# Changing an antibody Fv against a Thermoprotei transcription elongation factor

Target, the elongation factor or possibly one domain of it: MGKRRKKYKRVVKRIPKIPTVFQCPRCGAKTLSIKFEKLDTPGFKRAIISCGSCGLYAEYPQPVPEILQAVDVYAKFLDLYLEGSIKVETRKPGEGSGLGEGQQLPEGET

Starting Fv: VH: QVQLVQSGAEVKKPGSSVKVSCKASGGTFSSAEYSWVRQAPGQGLEYLGYILVSIDLKRYNQKFKGRVTITADKSTSTAYMELSSLRSEDTAVYYCARRDSDDDDGGLADYWGQGTMVTVSS VL: DVVMTQSPLSLPVTLGQPASISCRSSQSRDARAGYLSLYWFQQRPGQSPRRLIYKASNRDSGVPDRFSGSGSGTDFTLKISRVEAEDVGVYYCMQILEGLWTFGQGTKLEIK

The site centered on a target helix carrying Asp79, Tyr81, Leu82 and Glu83, flanked by loops around Pro25 and Gly84. Numbering is sequential along each chain and follows no antibody scheme. All structures and binding outcomes here were computed predictions, not measurements.

At the start, heavy-chain Glu33, Tyr50 and Leu52 gathered around target Leu82, and heavy-chain Arg59 formed a salt bridge with target Asp79. Hydrogen bonds reached the target backbone from heavy-chain Ser54 (to Pro25) and Arg99 (to Leu82), and from light-chain Tyr39 (to Glu83) and Lys55 (to Gly84). Each design was built on the best one so far, the incumbent, and compared with it.

## The heavy-chain loops and CDR-L1

Predicted binding by the heavy-chain Ser31Ala design trailed far behind that of the starting Fv, which stayed the incumbent. This CDR-H1 serine had only grazed target Arg26, yet without its hydroxyl the Fv could not be placed reliably. So light a contact does not explain the loss.

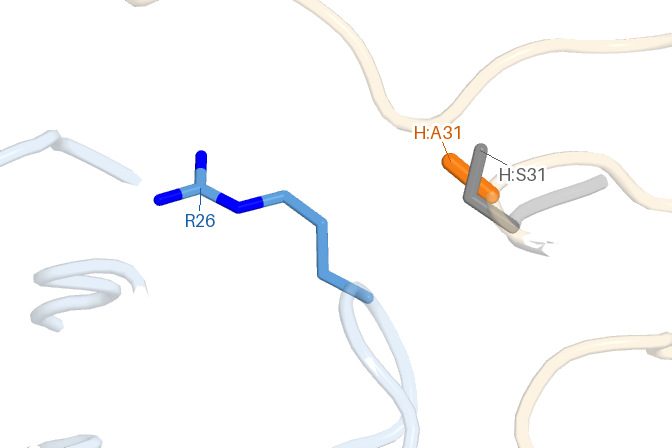
Heavy-chain Ser31Ala beside target Arg26, with the old side chain gray, the new one orange and the target blue. Each close-up shows one of several predicted models, with close polar atoms joined by dashes; some don't hold up in repeat predictions, and the text doesn't count them.

When heavy-chain Ser101Gly was made, modeled affinity slipped, and the change was dropped. The CDR-H3 serine had rested against target Tyr81, whereas the glycine design had no trustworthy pose. Removing the side chain may have cost packing and loosened the loop.

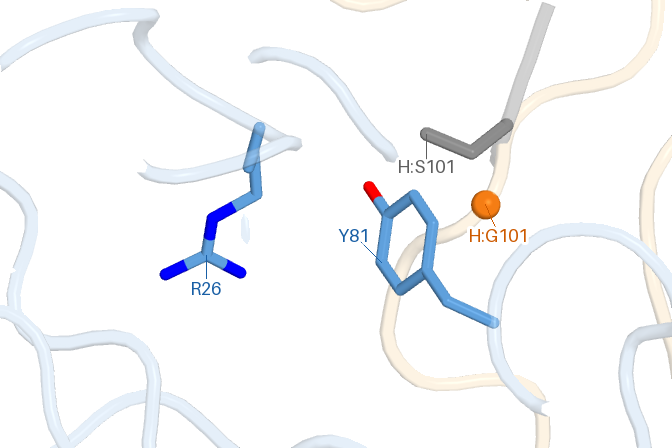
Heavy-chain Ser101Gly with target Arg26 and Tyr81.

The heavy-chain Asp102Tyr design was predicted to bind more strongly and became the incumbent. The aspartate in CDR-H3 had just brushed target Val88, while tyrosine lay against target Tyr81 and Gly84. A broad aromatic ring probably covered this end of the helix better than a short, charged side chain.

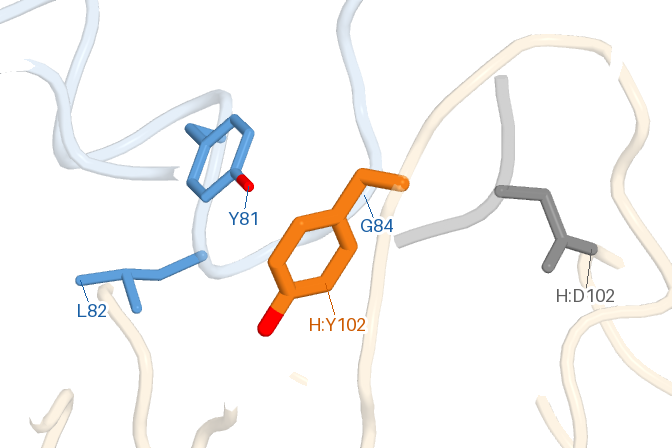
Heavy-chain Asp102Tyr with target Tyr81, Leu82 and Gly84, the old binder laid onto the new pose.

With heavy-chain Ile55Asn and light-chain Tyr35Glu together, computed binding fell far short of the incumbent's, and neither was kept. The CDR-H2 isoleucine had leaned on target Gln23 and Leu78, and the CDR-L1 tyrosine on target Leu80. No dependable complex emerged afterward. Both changes put more polar groups where a target leucine had been covered, a plausible cost, but their effects could not be separated.

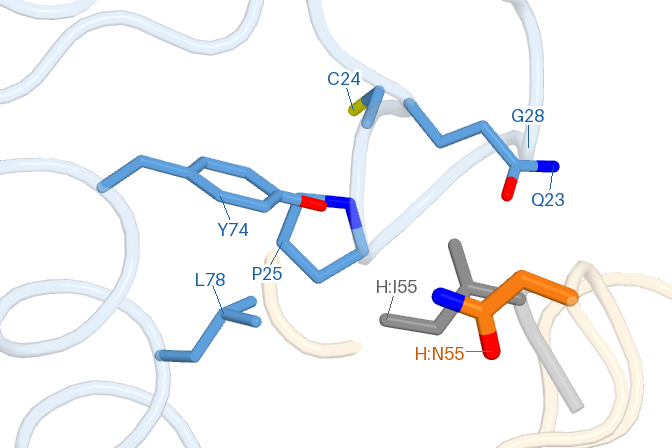
Heavy-chain Ile55Asn laid onto the earlier pose, near target Gln23, Pro25, Tyr74 and Leu78.

When heavy-chain Asp103Ile was paired with light-chain Ala31Asp, predicted affinity climbed, and both entered the incumbent. The isoleucine retained the old aspartate's faint contacts with target Arg26 and Val88 and added equally faint ones with target Glu89 and Thr90. Light-chain position 31, previously without a stable partner, gained a hydrogen bond from its backbone to target Gln62. Either change could have been responsible, and a backbone bond does not show that the new charge was needed.

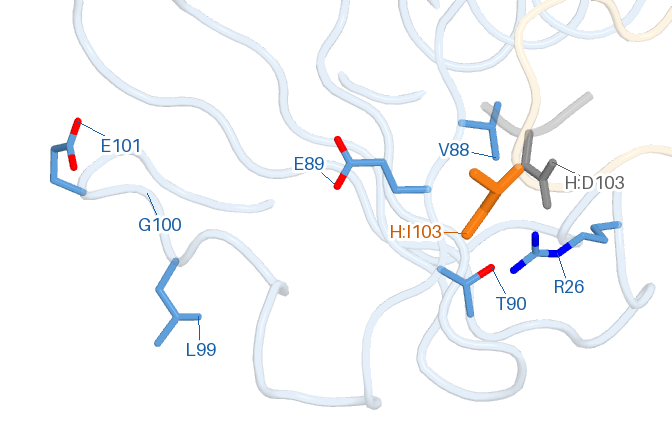
Heavy-chain Asp103Ile with target residues including Arg26, Val88, Glu89 and Thr90.

## CDR-H3 and CDR-L3

The design combining heavy-chain Arg99Gly and Ser101Leu was expected to bind less strongly and was set aside. In this incumbent the arginine only skimmed target Leu82, and glycine made no lasting contact. The new leucine kept serine's contact with target Tyr81 and also reached target Leu82. Elsewhere, light-chain Tyr39 lost its hydrogen bond to the backbone of target Glu83, suggesting a disturbance that spread across the chains.

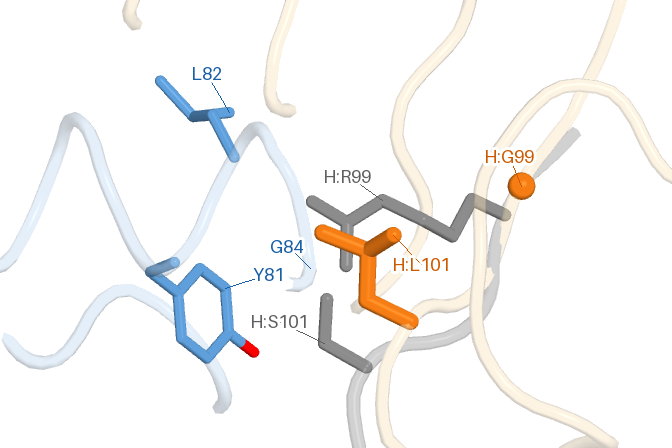
Heavy-chain Ser101Leu and Arg99Gly with target Tyr81, Leu82 and Gly84.

Modeled binding by the light-chain Leu100Pro design trailed the incumbent's, so leucine stayed. Neither residue steadily engaged the target, but the bond from light-chain Tyr39 to target Glu83 disappeared again. Proline restricts the backbone and may have reshaped CDR-L3 enough to unsettle its neighbors.

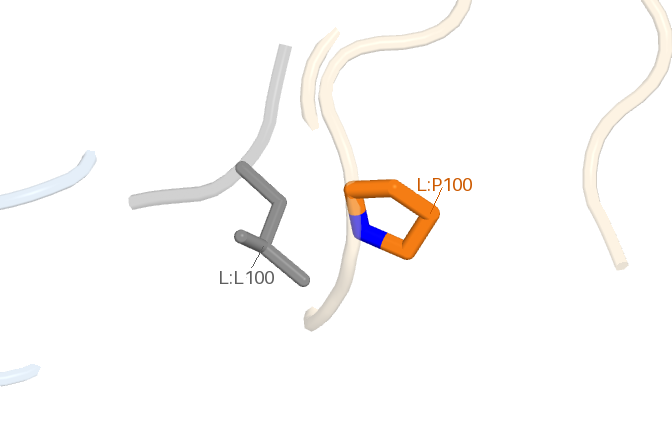
Light-chain Leu100Pro, the old binder laid onto the new pose, with no target residue close enough to draw.

With heavy-chain Ser101Ala, predicted affinity was preserved, and the incumbent stood. Alanine settled against target Arg26, where serine had met target Tyr81. The hydroxyl therefore seemed dispensable.

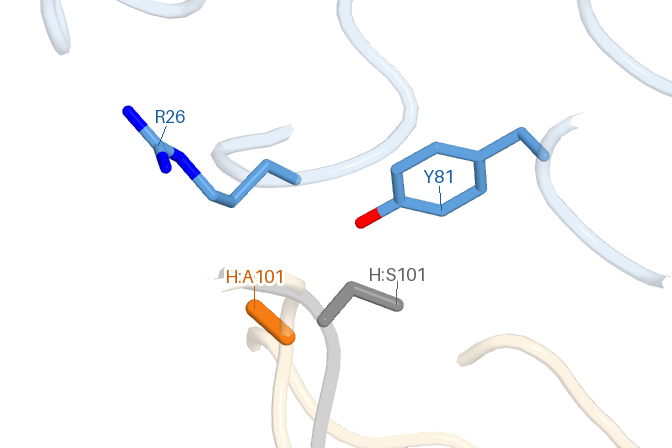
Heavy-chain Ser101Ala with target Arg26 and Tyr81.

The heavy-chain Ser101Val design was computed to bind about as strongly as the incumbent and was not adopted. Valine sat against target Tyr81 just as serine had. Considering glycine and alanine too, this position appeared to benefit from having a side chain, with little preference among the small ones tried.

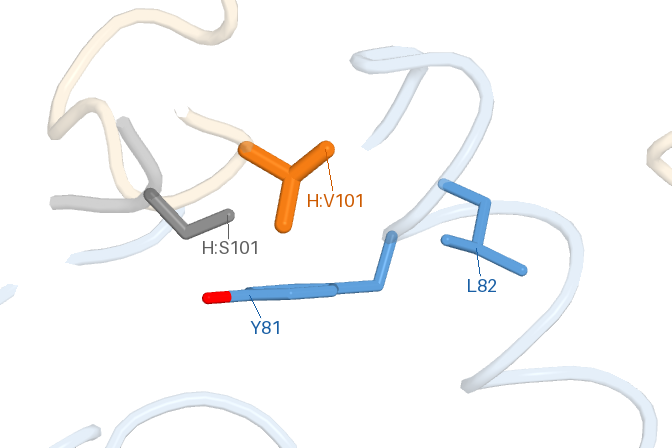
Heavy-chain Ser101Val with target Tyr81 and Leu82.

## The heavy chain around target Leu82

Predicted binding with heavy-chain Leu57Tyr and Arg59Asn lagged behind the incumbent's, and both CDR-H2 changes were discarded. Leucine had lightly touched target Leu82, while tyrosine pressed against target Leu78 and Leu82. The arginine had already lost its starting salt bridge, and asparagine found no partner either. The pose shifted, bringing heavy-chain Ile55 against target Pro25. These added contacts did not explain the decline, though the shift may have carried a cost.

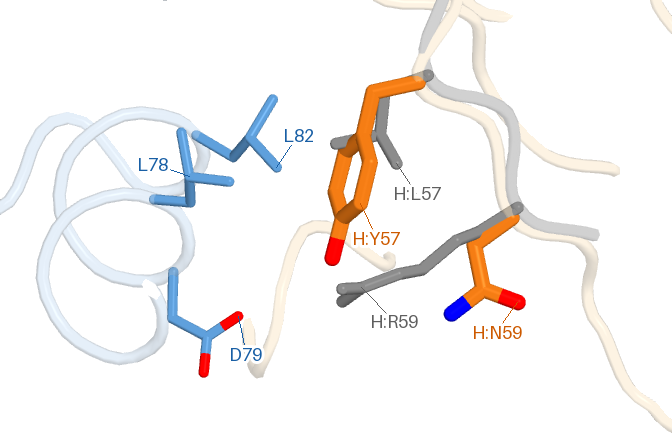
Heavy-chain Leu57Tyr and Arg59Asn with target Leu78, Asp79 and Leu82.

When heavy-chain Arg99Gly was made alone, modeled affinity dropped steeply, and arginine was retained. Its contact with target Leu82 had been marginal, but the glycine design yielded no convincing pose, so the arginine may have supported the shape of CDR-H3. The same incumbent had suffered less when heavy-chain Ser101Leu accompanied this change, which suggested that leucine's extra packing partly compensated.

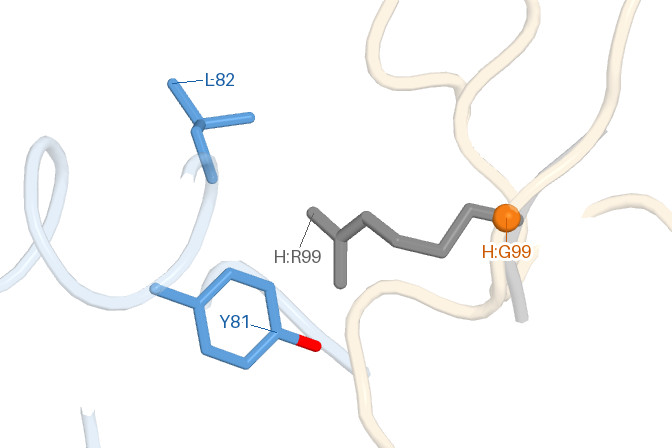
Heavy-chain Arg99Gly laid onto the earlier pose, with target Tyr81 and Leu82.

## CDR-H1 and the light-chain loops

The design with heavy-chain Ser30Trp and light-chain Tyr35His was predicted to bind less strongly and was not kept. Tryptophan traded serine's glancing contact with target Arg26 for packing against target Cys27. The tyrosine had by now lain along target Ser85, Ile86 and Lys87, and histidine held none of these, although light-chain Leu36 picked up target Ser85. Both designs that replaced this tyrosine lost ground, hinting that its ring mattered, but each carried a second change.

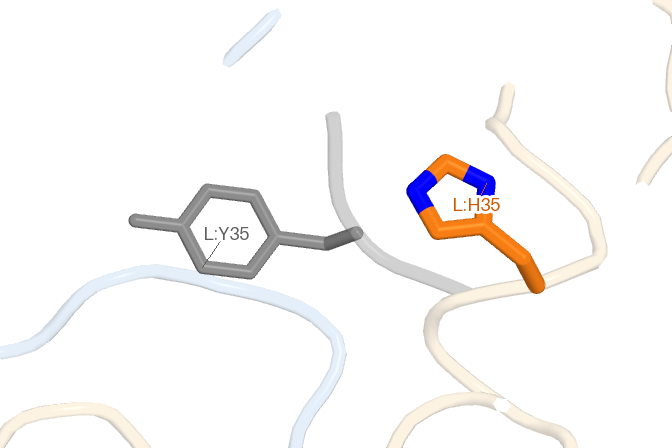
Light-chain Tyr35His, the old binder laid onto the new pose, with no target residue near enough to show.

Computed binding by the light-chain Ala33Asn design resembled that of the incumbent, which remained in place. Alanine had scarcely reached target Pro61 and Gln62. Asparagine fitted against that proline and hydrogen-bonded to the backbone of target Ser85. The new bond may only have repaid the cost of stripping water from the amide.

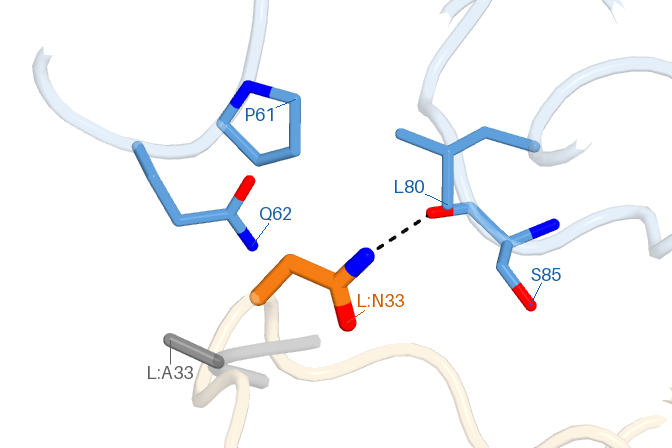
Light-chain Ala33Asn with target Pro61, Gln62, Leu80 and Ser85.

When light-chain Asp31Ser and Arg32Tyr were made together, expected affinity held level, and neither was carried forward. Position 31 lost its backbone hydrogen bond to target Gln62. Tyrosine gave up arginine's salt bridge with target Glu83, kept its contact with target Leu80 and added packing against target Gln62. The gains and losses may have roughly canceled.

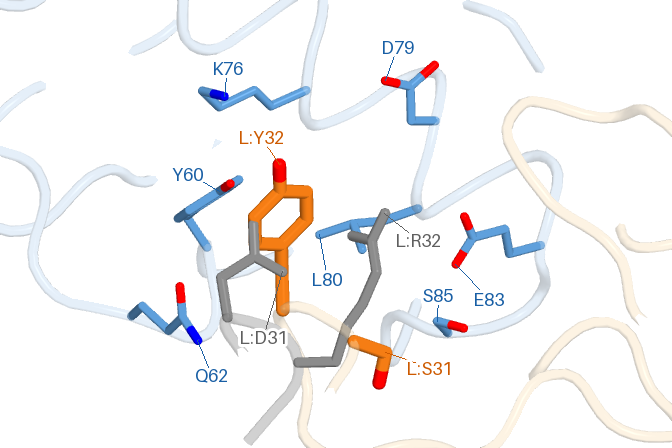
Light-chain Arg32Tyr and Asp31Ser with target residues including Gln62, Leu80 and Glu83.

The light-chain Gly99Lys design was predicted to bind more strongly and became the incumbent. The CDR-L3 glycine had made only passing contact with target Leu82, whereas lysine formed a salt bridge with target Asp79. Its long, positive side chain probably suited this acidic part of the helix. The pose also moved: heavy-chain Leu108 met target Glu83, light-chain Leu36 met target Ser85, and the backbone of light-chain Glu98 lost its hydrogen bond to target Glu83. The benefit may thus have extended beyond the salt bridge.

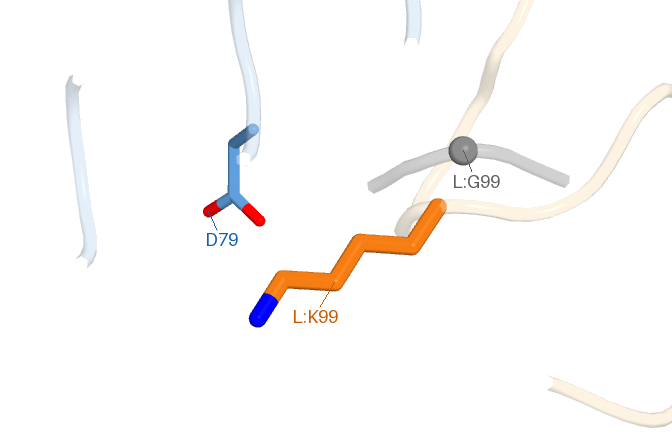
Light-chain Gly99Lys with target Asp79, the old binder laid onto the new pose.

## The whole interface

Best design overall: VH: QVQLVQSGAEVKKPGSSVKVSCKASGGTFSSAEYSWVRQAPGQGLEYLGYILVSIDLKRYNQKFKGRVTITADKSTSTAYMELSSLRSEDTAVYYCARRDSYIDDGGLADYWGQGTMVTVSS VL: DVVMTQSPLSLPVTLGQPASISCRSSQSRDDRAGYLSLYWFQQRPGQSPRRLIYKASNRDSGVPDRFSGSGSGTDFTLKISRVEAEDVGVYYCMQILEKLWTFGQGTKLEIK

It carried heavy-chain Asp102Tyr and Asp103Ile with light-chain Ala31Asp and Gly99Lys. Its predicted binding far surpassed that of the starting Fv, although the interface was modeled with only moderate confidence. In this pose, heavy-chain Tyr102 lay against target Arg26, and heavy-chain Arg99 hydrogen-bonded to the backbone of target Tyr81.

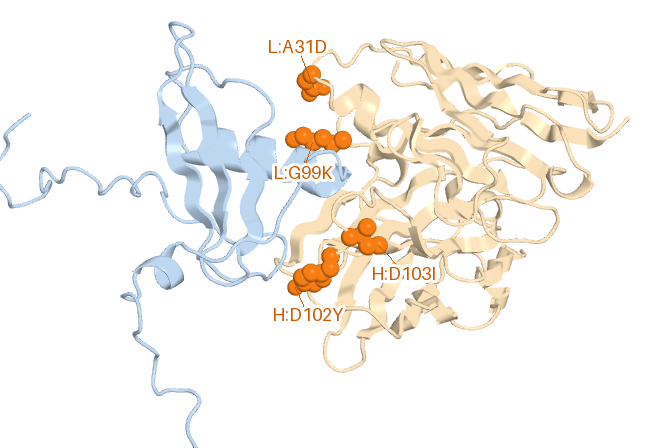
The final complex, with the target pale blue, the binder pale orange and the side chains that differ from the start as orange spheres.

The predictions favored a largely hydrophobic and aromatic surface over target Leu82 and Pro25, supplied by heavy-chain Tyr50, Leu52, Ile55 and Leu57. Beside it, they favored an aromatic ring at heavy-chain 102 and accepted serine, alanine or valine at heavy-chain 101. The target's acidic residues were met by positive side chains, with light-chain Lys99 at target Asp79 and light-chain Arg29 at target Glu83. Exposed target backbone was held by hydrogen bonds from heavy-chain Ser54 and Arg99 and light-chain Tyr39 and Lys55, though most of these were never varied.

The predictions disfavored glycine at heavy-chain 99 or 101, alanine at heavy-chain 31 and proline at light-chain 100. Less certainly, because the changes came in pairs, they also argued against polar replacements for heavy-chain Ile55 or light-chain Tyr35, and against combining heavy-chain Leu57Tyr with Arg59Asn. Extra contacts alone did not ensure better predicted binding, and residues that hardly met the target were not always safe to replace.